# Substitutions in a minibinder against a Pseudonocardia RNA 2',3'-cyclic phosphodiesterase

Target, the phosphodiesterase or possibly one domain of it: MPLVSRFVALVPPPEVRAAIRALLPSAPQVRWTAPAQWHVTLRFLGQADPPDLAAIAQGTAPFTLAVRGAGRFDDRVLWAALAGETDRLHALAAALGAADYRPHLTLGFGSGLSPLVTALRELRTPPWTVREIVLFRSERGVYSPLGSWALSGP

Starting binder, 65 residues: QEPNPEEFLEDAEFYLDQYAANPKGRKYYKKFVKIFDSIIKAAKKGKKLSESTQKEFEKIVKELQ

A model of the two together, with the target as the first chain:
Amino acid sequence: MPLVSRFVALVPPPEVRAAIRALLPSAPQVRWTAPAQWHVTLRFLGQADPPDLAAIAQGTAPFTLAVRGAGRFDDRVLWAALAGETDRLHALAAALGAADYRPHLTLGFGSGLSPLVTALRELRTPPWTVREIVLFRSERGVYSPLGSWALSGP
Amino acid sequence: QEPNPEEFLEDAEFYLDQYAANPKGRKYYKKFVKIFDSIIKAAKKGKKLSESTQKEFEKIVKELQ
């Protein structure tokens, strides 16, 4: 029954993922995602073909992000909130074809998340520079990179 | 052959994240959430997923594409 989809994402560097990991509380109501799988989706493709990723990356300069705070979707998805050059993040997602883009880094799934969002309002990382985009294949919760493209724009 | 419950739950969580972040699928989201809750319940009890649940999940996810 494997479902296969593709998506385009940013991957925070290992030191940023370690900084997030160090600040997460014990929370049995949350099924935490593995830090190795942490990413910021730019465009969900499902079965659609990606746009010209090389051209989009060549037209996009590297930019700065950080994690600051947390949020939730429908009391089911807990995520780390993004800060920094978020206008640039939105522009990149739009160039990739995303509509009504809501940037986030999913931390886990659960219930009763509101107290956790409050407790994580001080969650933050040092900034990092986004330098590439990655095309992933998702199957059974395993993400396999299919290619990566450097942000090399002016 | 039914996948193990952990793999199926992780797959369902991936799609939940896409739905919850993208309001374009709002109409189908309510239908998906009901199926998702059944998957979670089975996974937490360590029960194998029925063929009908697997087929229903596949059907609803294909409708999202």
């Amino acid at each position: 029954m494997p479902l296969v989809s593709r998506f385009v994402a940013l991957v925070p560097p290992p030191e940023v993922r370690a900084a997030i990991r160090a600040l997460l509380p014990s929370a049995p109501q949350v099924r935490w995602t593995a830090p190795a799988q942490w990413h910021v989706t730019l465009r969900f493709l499902g079965q659609a073909d990606p746009p010209d990723l090389a051209a989009i990356a060549q037209g996009t300069a590297p930019f700065t992000l950080a994690v600051r705070g947390a949020g939730r979707f429908d009391d089911r998805v807990l995520w780390a909130a993004l800060a920094g050059e978020t206008d640039r993040l939105h522009a990149l997602a739009a160039a990739l074809g995303a509509a009504d883009y809501r940037p986030h880094l999913t931390l886990g799934f659960g219930s009763g998340l509101s107290p956790l969002v409050t407790a994580l309002r001080e969650l933050r990382t040092p900034p990092w520079t986004v330098r590439e985009i990655v095309l992933f294949r998702s199957e059974r919760g395993v993400y396999s990179p299919l290619g990566s493209w450097a942000l090399s724009g002016p | 052959q039914e996948p193990n419950p952990e793999e199926f739950l992780e797959d369902a969580e991936f799609y939940l994240d896409q739905y919850a972040a993208n309001p374009k699928g709002r109409k189908y989201y309510k239908k998906f959430v009901k199926i998702f809750d059944s998957i979670i319940k089975a996974a937490k009890k360590g029960k194998k997923l029925s063929e009908s649940t697997q087929k229903e999940f596949e059907k609803i996810v294909k409708e999202l594409q």

The binder's first helix lay across a site built mainly from strands. The site combined hydrophobic target residues (Phe7, Phe44, Phe73, Val77, Phe109, Tyr143) with polar ones (Ser5, His104, Thr106) and charged ones (Arg31, Asp74, Arg76, Arg140).

Every structure and binding effect described here was predicted by computer, not measured. Each step was made on the template, the best design up to that point, and compared with it.

## Step 1: L9Q + F36W

With L9Q + F36W, predicted affinity decreased. Gln9 lay against the target's Arg31, as leucine had. In helix 2, Trp36 reached the target's Arg76 and Phe109, where phenylalanine had only grazed Arg76. The binder's Leu16 lost Arg76, so the larger ring may have displaced existing packing.

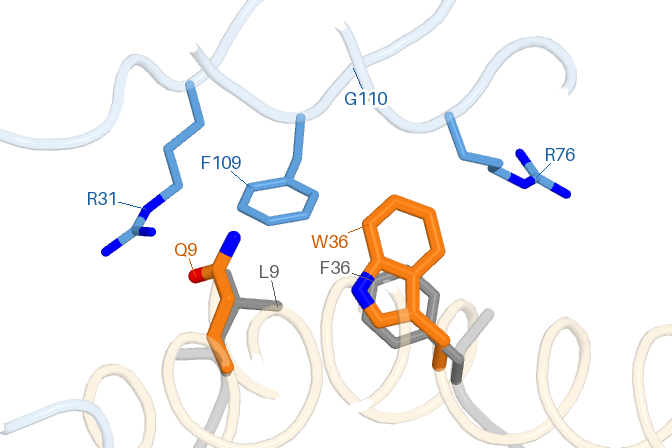
L9Q and F36W near the target's Arg31, Arg76 and Phe109, with old side chains gray, new ones orange and target residues blue. Each close-up shows one of several predicted models, with close polar atoms joined by dashes; only those that persist from model to model count as bonds in the text.

## Step 2: F14S + R26K

F14S + R26K scored far below the template. In helix 1, Phe14 had nestled among the target's Phe7, Phe44, Ser138 and Tyr143, whereas serine only brushed the last two, probably leaving an aromatic pocket empty. Lys26 also failed to keep arginine's salt bridge to the target's Asp74.

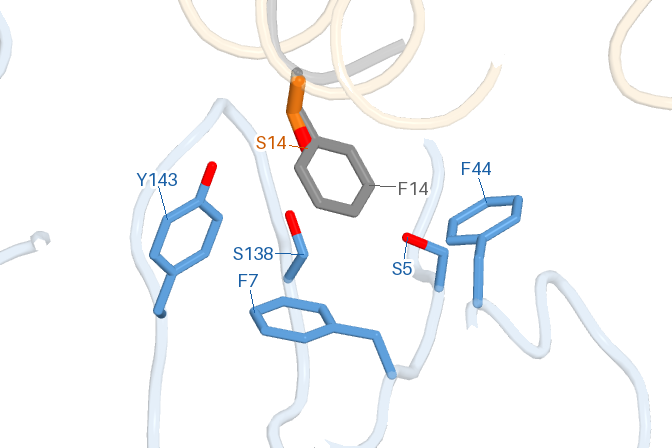
F14S with the target's Phe7, Phe44, Ser138 and Tyr143.

## Step 3: F14W + A21M

F14W + A21M gave a predicted loss. Trp14 kept the pocket contacts and added a hydrogen bond to the target's Ser5. Met21, in the loop after helix 1, extended alanine's contact with the target's Phe73 to Arg102 and His104. These additions did not explain the loss, though either side chain may have been too bulky.

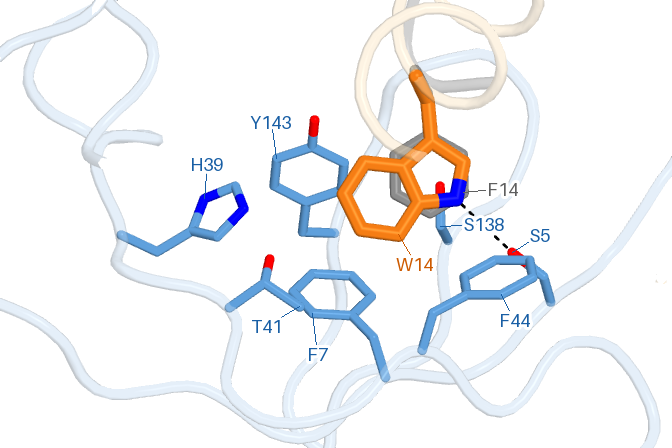
F14W with the target's Ser5, Phe7, Phe44 and Tyr143.

## Step 4: Y15M + Q65R

By the model, Y15M + Q65R was less likely to bind. Tyr15 had touched the target's Leu3, Ser5 and Phe44 and hydrogen-bonded to Ser5. Methionine, with no hydroxyl, kept only Phe44. At the binder's C-terminus, Arg65 retained the target's Gln47 but lost Gly46.

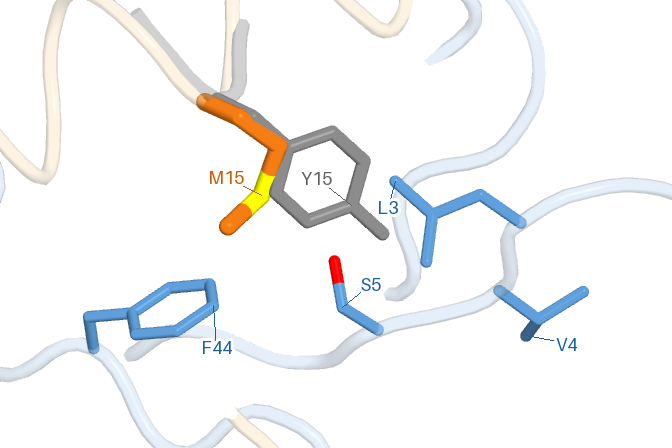
Y15M with the target's Leu3, Ser5 and Phe44.

## Step 5: L9Y + L16W

L9Y + L16W was far inferior by the score. Tyr9 stayed against the target's Arg31, but Trp16 kept only Arg76 from leucine's niche among the target's Arg76, Val77 and Phe109. The indole was perhaps too large to enter. The binder's Tyr29 also lost its hydrogen bond to the target's Asp74.

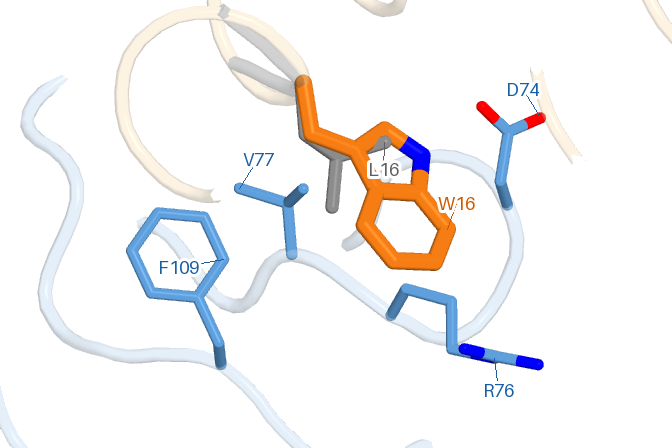
L16W with the target's Arg76, Val77 and Phe109.

## Step 6: Q18A + A21W

Predicted affinity fell with Q18A + A21W. Ala18 still met the target's Phe44, and Trp21 spread beyond the target's Phe73 to Tyr101, Arg102 and His104. Meanwhile the binder's Leu16 came off the target's Phe109, suggesting that bulk in the loop may have shifted helix 1.

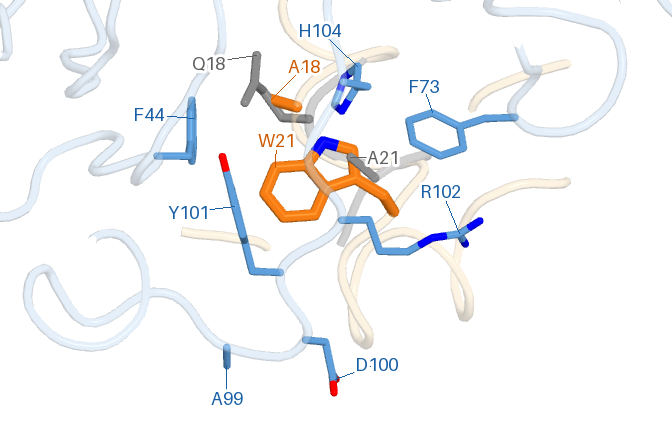
Q18A and A21W with the target's Phe44, Phe73, Tyr101, Arg102 and His104.

## Step 7: Y15Q + P23Y

Y15Q + P23Y produced a large predicted loss. Gln15 preserved the hydrogen bond to the target's Ser5 but none of the ring's packing. Tyr23 gave up proline's contact with the target's Asp100. Together with step 4, this suggested that position 15 needed both a ring and a polar tip.

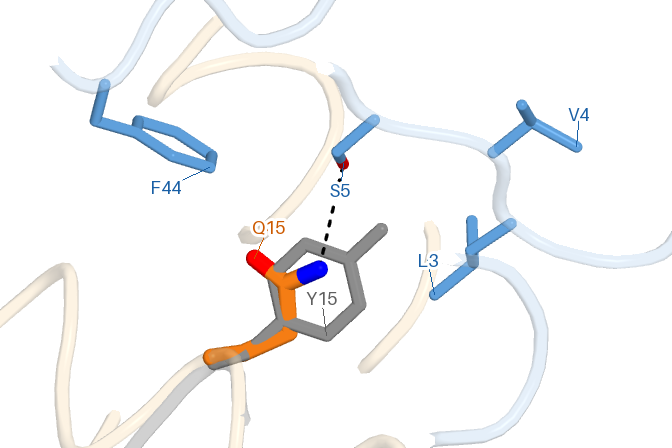
Y15Q with the target's Leu3, Ser5 and Phe44.

## Step 8: F8L + P23Y

F8L + P23Y scored above the template and replaced it. Position 8, in helix 1, made no lasting target contact as either residue. Tyr23 again lost the target's Asp100, and the binder's Leu16 left the target's Phe109. The contacts did not explain the gain, which may have arisen within the binder's fold. The result did point to Y15Q as the likelier liability in step 7.

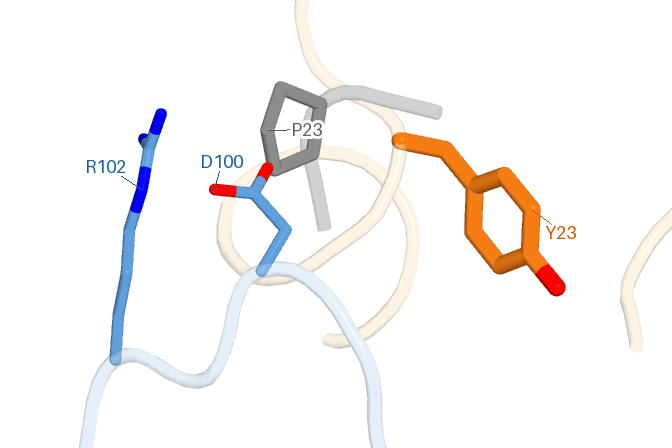
P23Y with the target's Asp100 and Arg102.

## Step 9: E13I + L64I

E13I + L64I sharply decreased predicted affinity. Ile13 lay against the target's Arg31 and Phe109 as glutamate had, but could not form its salt bridge to Arg31. In helix 3, Ile64 kept leucine's contact with the target's Phe44, leaving the missing charge as the more evident explanation.

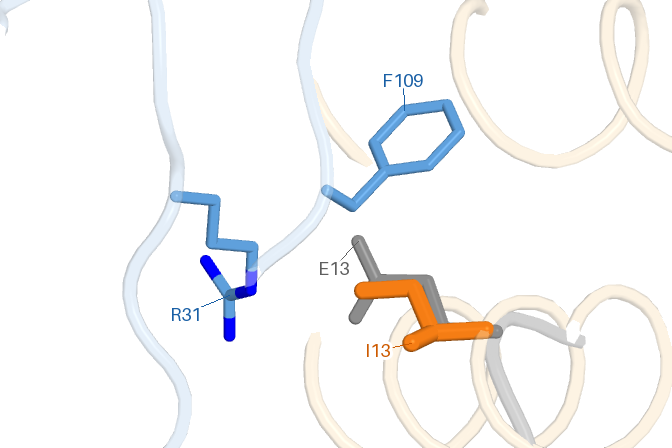
E13I with the target's Arg31 and Phe109.

## Step 10: Y29W + D37F

The model rated Y29W + D37F much less likely to bind. In helix 2, Trp29 reproduced tyrosine's packing and hydrogen bond with the target's Asp74. Phe37 rested against the target's Arg76 in place of aspartate's salt bridge, plausibly a poor trade, and the binder's Leu16 lost that arginine.

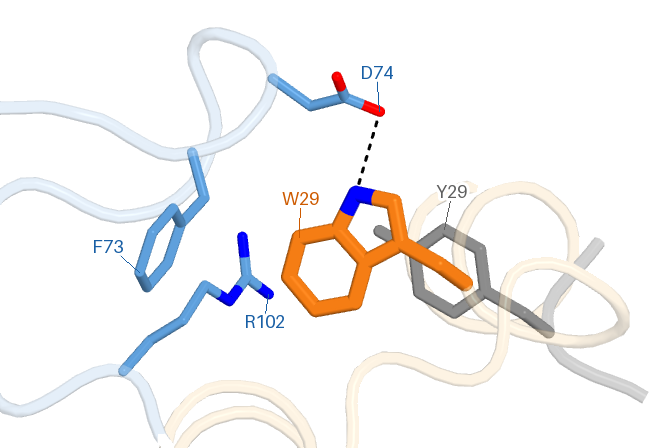
Y29W with the target's Phe73, Asp74 and Arg102.

## Step 11: R26W + Q65N

R26W + Q65N brought a predicted gain and became the template. Arg26 had no stable target contact by this stage, nor did tryptophan. Gln65 had only grazed the target's Leu45, whereas the shorter Asn65 settled against the target's Leu3, Gly46 and Gln47. It hydrogen-bonded to Ser5 and Gln47 and paired backbone to backbone with Gln47.

The binder's Leu16 also regained the target's Phe109. Anchoring of the C-terminus was a plausible cause of the gain, although neither substitution was tested alone.

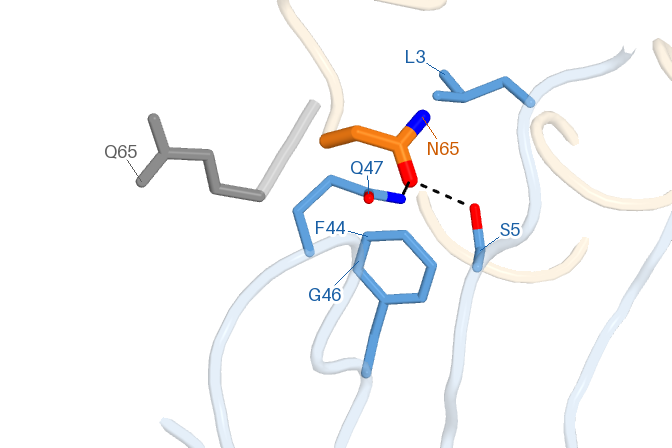
Q65N with the target's Leu3, Ser5, Gly46 and Gln47, the old binder laid onto the new pose.

## Step 12: Y29E + K62R

Y29E + K62R scored well below the template. Glu29 put a negative charge beside the target's Asp74, probably turning tyrosine's hydrogen bond into repulsion. In helix 3, Arg62 lost lysine's marginal contact with the target's Leu3.

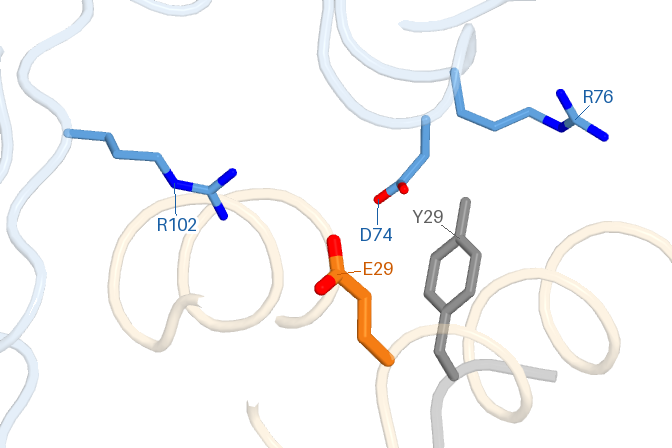
Y29E with the target's Asp74, Arg76 and Arg102.

## Step 13: P3L + E13W

For P3L + E13W, the predicted loss was large. The binder's new Leu3 leaned on the target's Arg140, which proline had only skimmed. Trp13 kept contact with the target's Arg31 and Phe109 but lacked the salt bridge. The binder's Glu6 and Leu9 also lost Arg31, as though the large ring had disturbed that whole cluster.

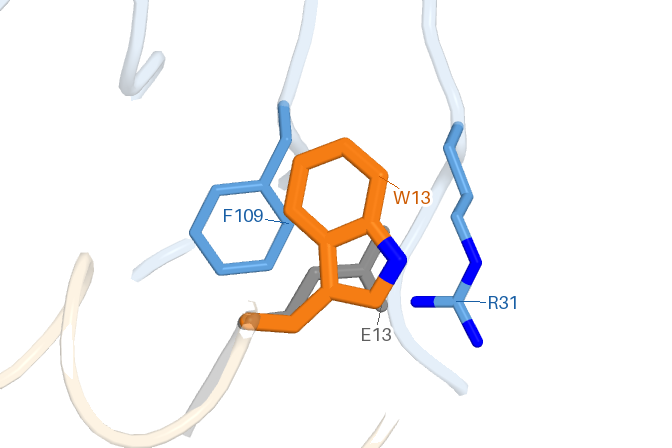
E13W with the target's Arg31 and Phe109.

## Step 14: D11A + L64V

By the score, D11A + L64V was markedly inferior. Asp11 had lain against the target's Arg140, which alanine hardly reached. Position 64 only brushed the target's Phe44 before and after. Removing an acid beside an arginine may have been costly, and the binder's Tyr19 and Ala21 also lost the target's Phe44 and Phe73, respectively.

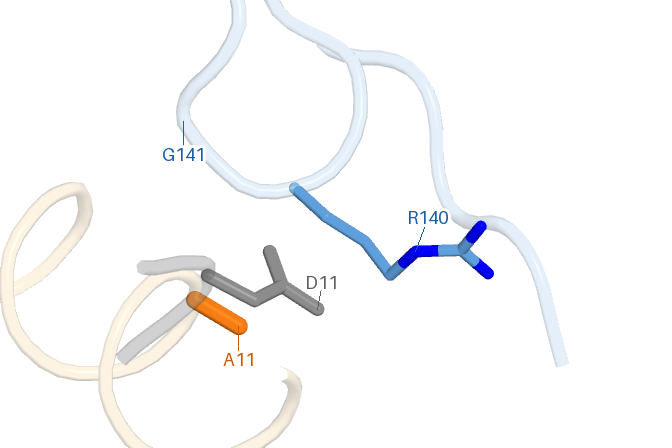
D11A with the target's Arg140 and Gly141.

## Step 15: E7K + D37E

Predicted affinity dropped steeply with E7K + D37E. Lys7 replaced glutamate's salt bridge to the target's Arg140 with a like charge that made only glancing contact. Glu37 kept the bridge to the target's Arg76 and added packing, so the charge reversal was the likelier cause.

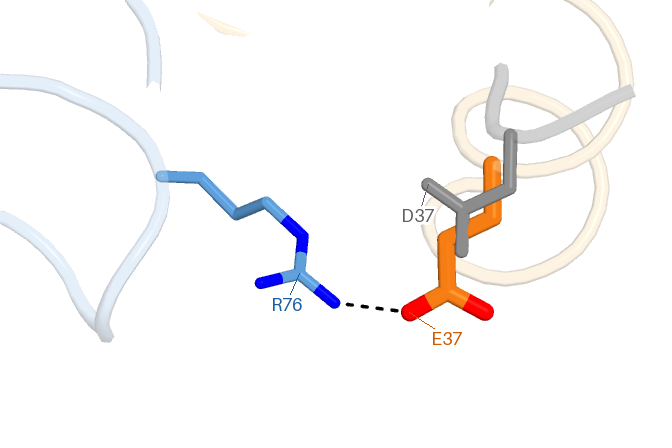
D37E with the target's Arg76.

## Step 16: A20M + V61L

A20M + V61L was far less likely to bind, by the model. Met20 kept alanine's contact with the target's Phe73, reached Asp74 and made a backbone hydrogen bond to Arg102. Leu61 pressed more fully on the target's Leu3 than valine had. However, the binder's Leu16 lost the target's Phe109, and its Ala21 stopped packing against the target's Arg102, so the added bulk may have unseated neighbours.

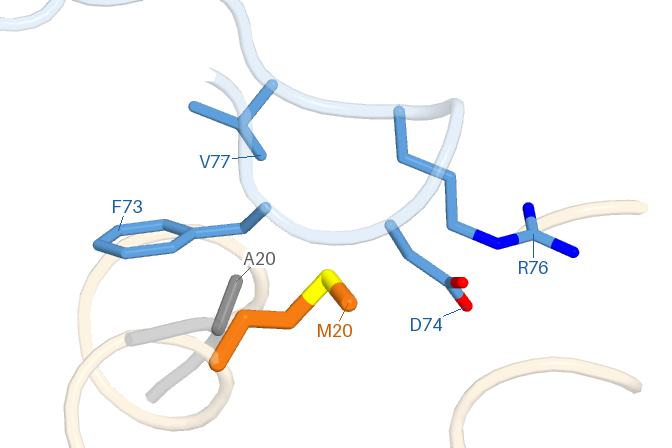
A20M with the target's Phe73, Asp74 and Val77.

## Step 17: A12T + A21S

A12T + A21S scored far below the template. Position 12 stayed clear of the target, but β-branched threonine generally suits a helix less well than alanine. Ser21 kept a backbone hydrogen bond to the target's Arg102 while losing alanine's packing against Phe73 and Arg102, perhaps being too polar for that spot.

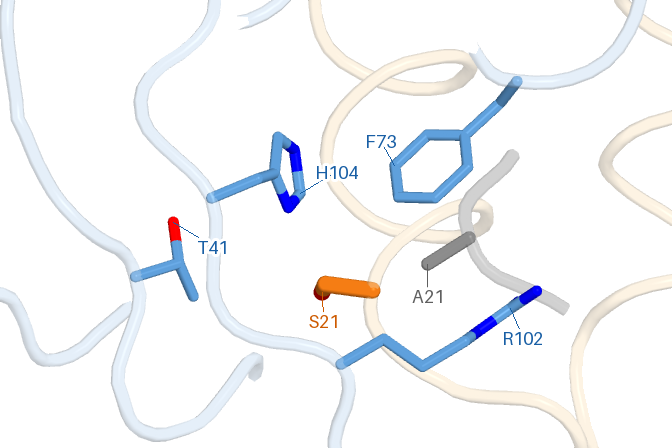
A21S with the target's Phe73, Arg102 and His104.

## Step 18: E10T + E13M

E10T + E13M decreased predicted affinity. Both glutamates lost their salt bridges to the target's Arg31. Thr10 instead hydrogen-bonded to the backbone of the target's Arg140, while Met13 kept the packing against Arg31 and Phe109. That new bond and methionine's flexibility may explain why the loss was milder than in steps 9 and 13.

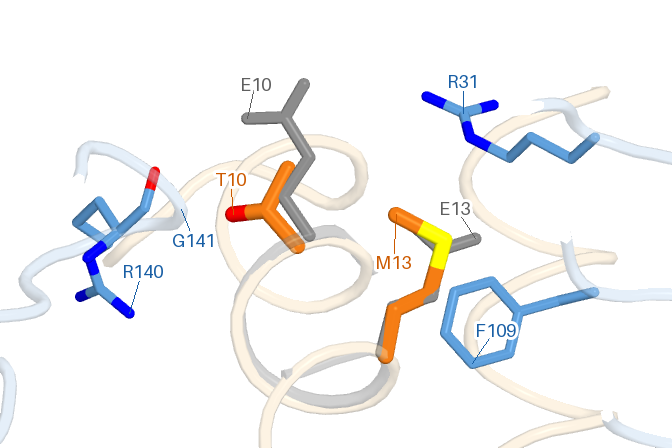
E10T and E13M with the target's Arg31, Phe109 and Arg140.

## The final design

The best design came from step 11 and carried F8L + P23Y + R26W + Q65N. It scored far above the starting binder, and its interface was predicted with confidence.

Final sequence: QEPNPEELLEDAEFYLDQYAANYKGWKYYKKFVKIFDSIIKAAKKGKKLSESTQKEFEKIVKELN

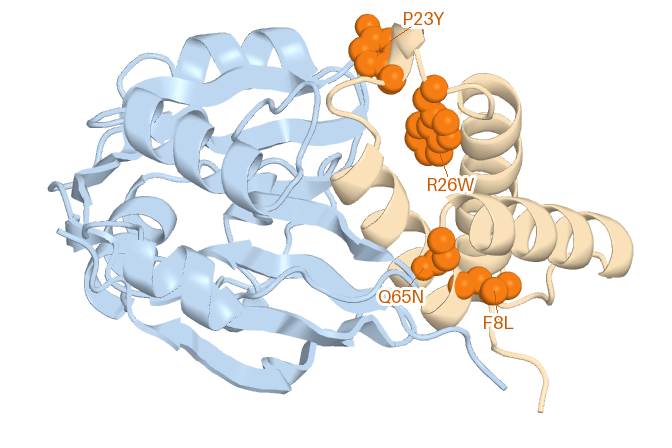
The final complex, with the target pale blue, the binder pale orange and side chains that differ from the start as orange spheres.

## What the target wanted from a binder

Because substitutions came in pairs, preferences at single positions remained inferences. The predictions favored a first helix with closely fitted hydrophobic side chains: Phe14 in the target's aromatic pocket, Tyr15 between the target's Phe44 and Ser5, and Leu16 against the target's Val77 and Phe109. Small, nonpolar Ala20 and Ala21 suited the target's Phe73.

They also favored acids facing the target's arginines, with Glu6, Glu10 and Glu13 at Arg31, Glu7 and Asp11 at Arg140, and Asp37 at Arg76. The binder's Tyr29 supplied a neutral hydrogen-bond donor to the target's Asp74, and its Asn65 tied the C-terminus to the target's Ser5 and Gln47. The binder's Asp17, never varied, hydrogen-bonded to the target's His104 and Thr106.

The predictions argued against removing or reversing the arginine-facing charges, placing an acid beside the target's Asp74, dropping the rings at binder positions 14 and 15, or enlarging positions 14, 16, 20 and 21. Extra contacts from a bigger side chain often accompanied a lower score.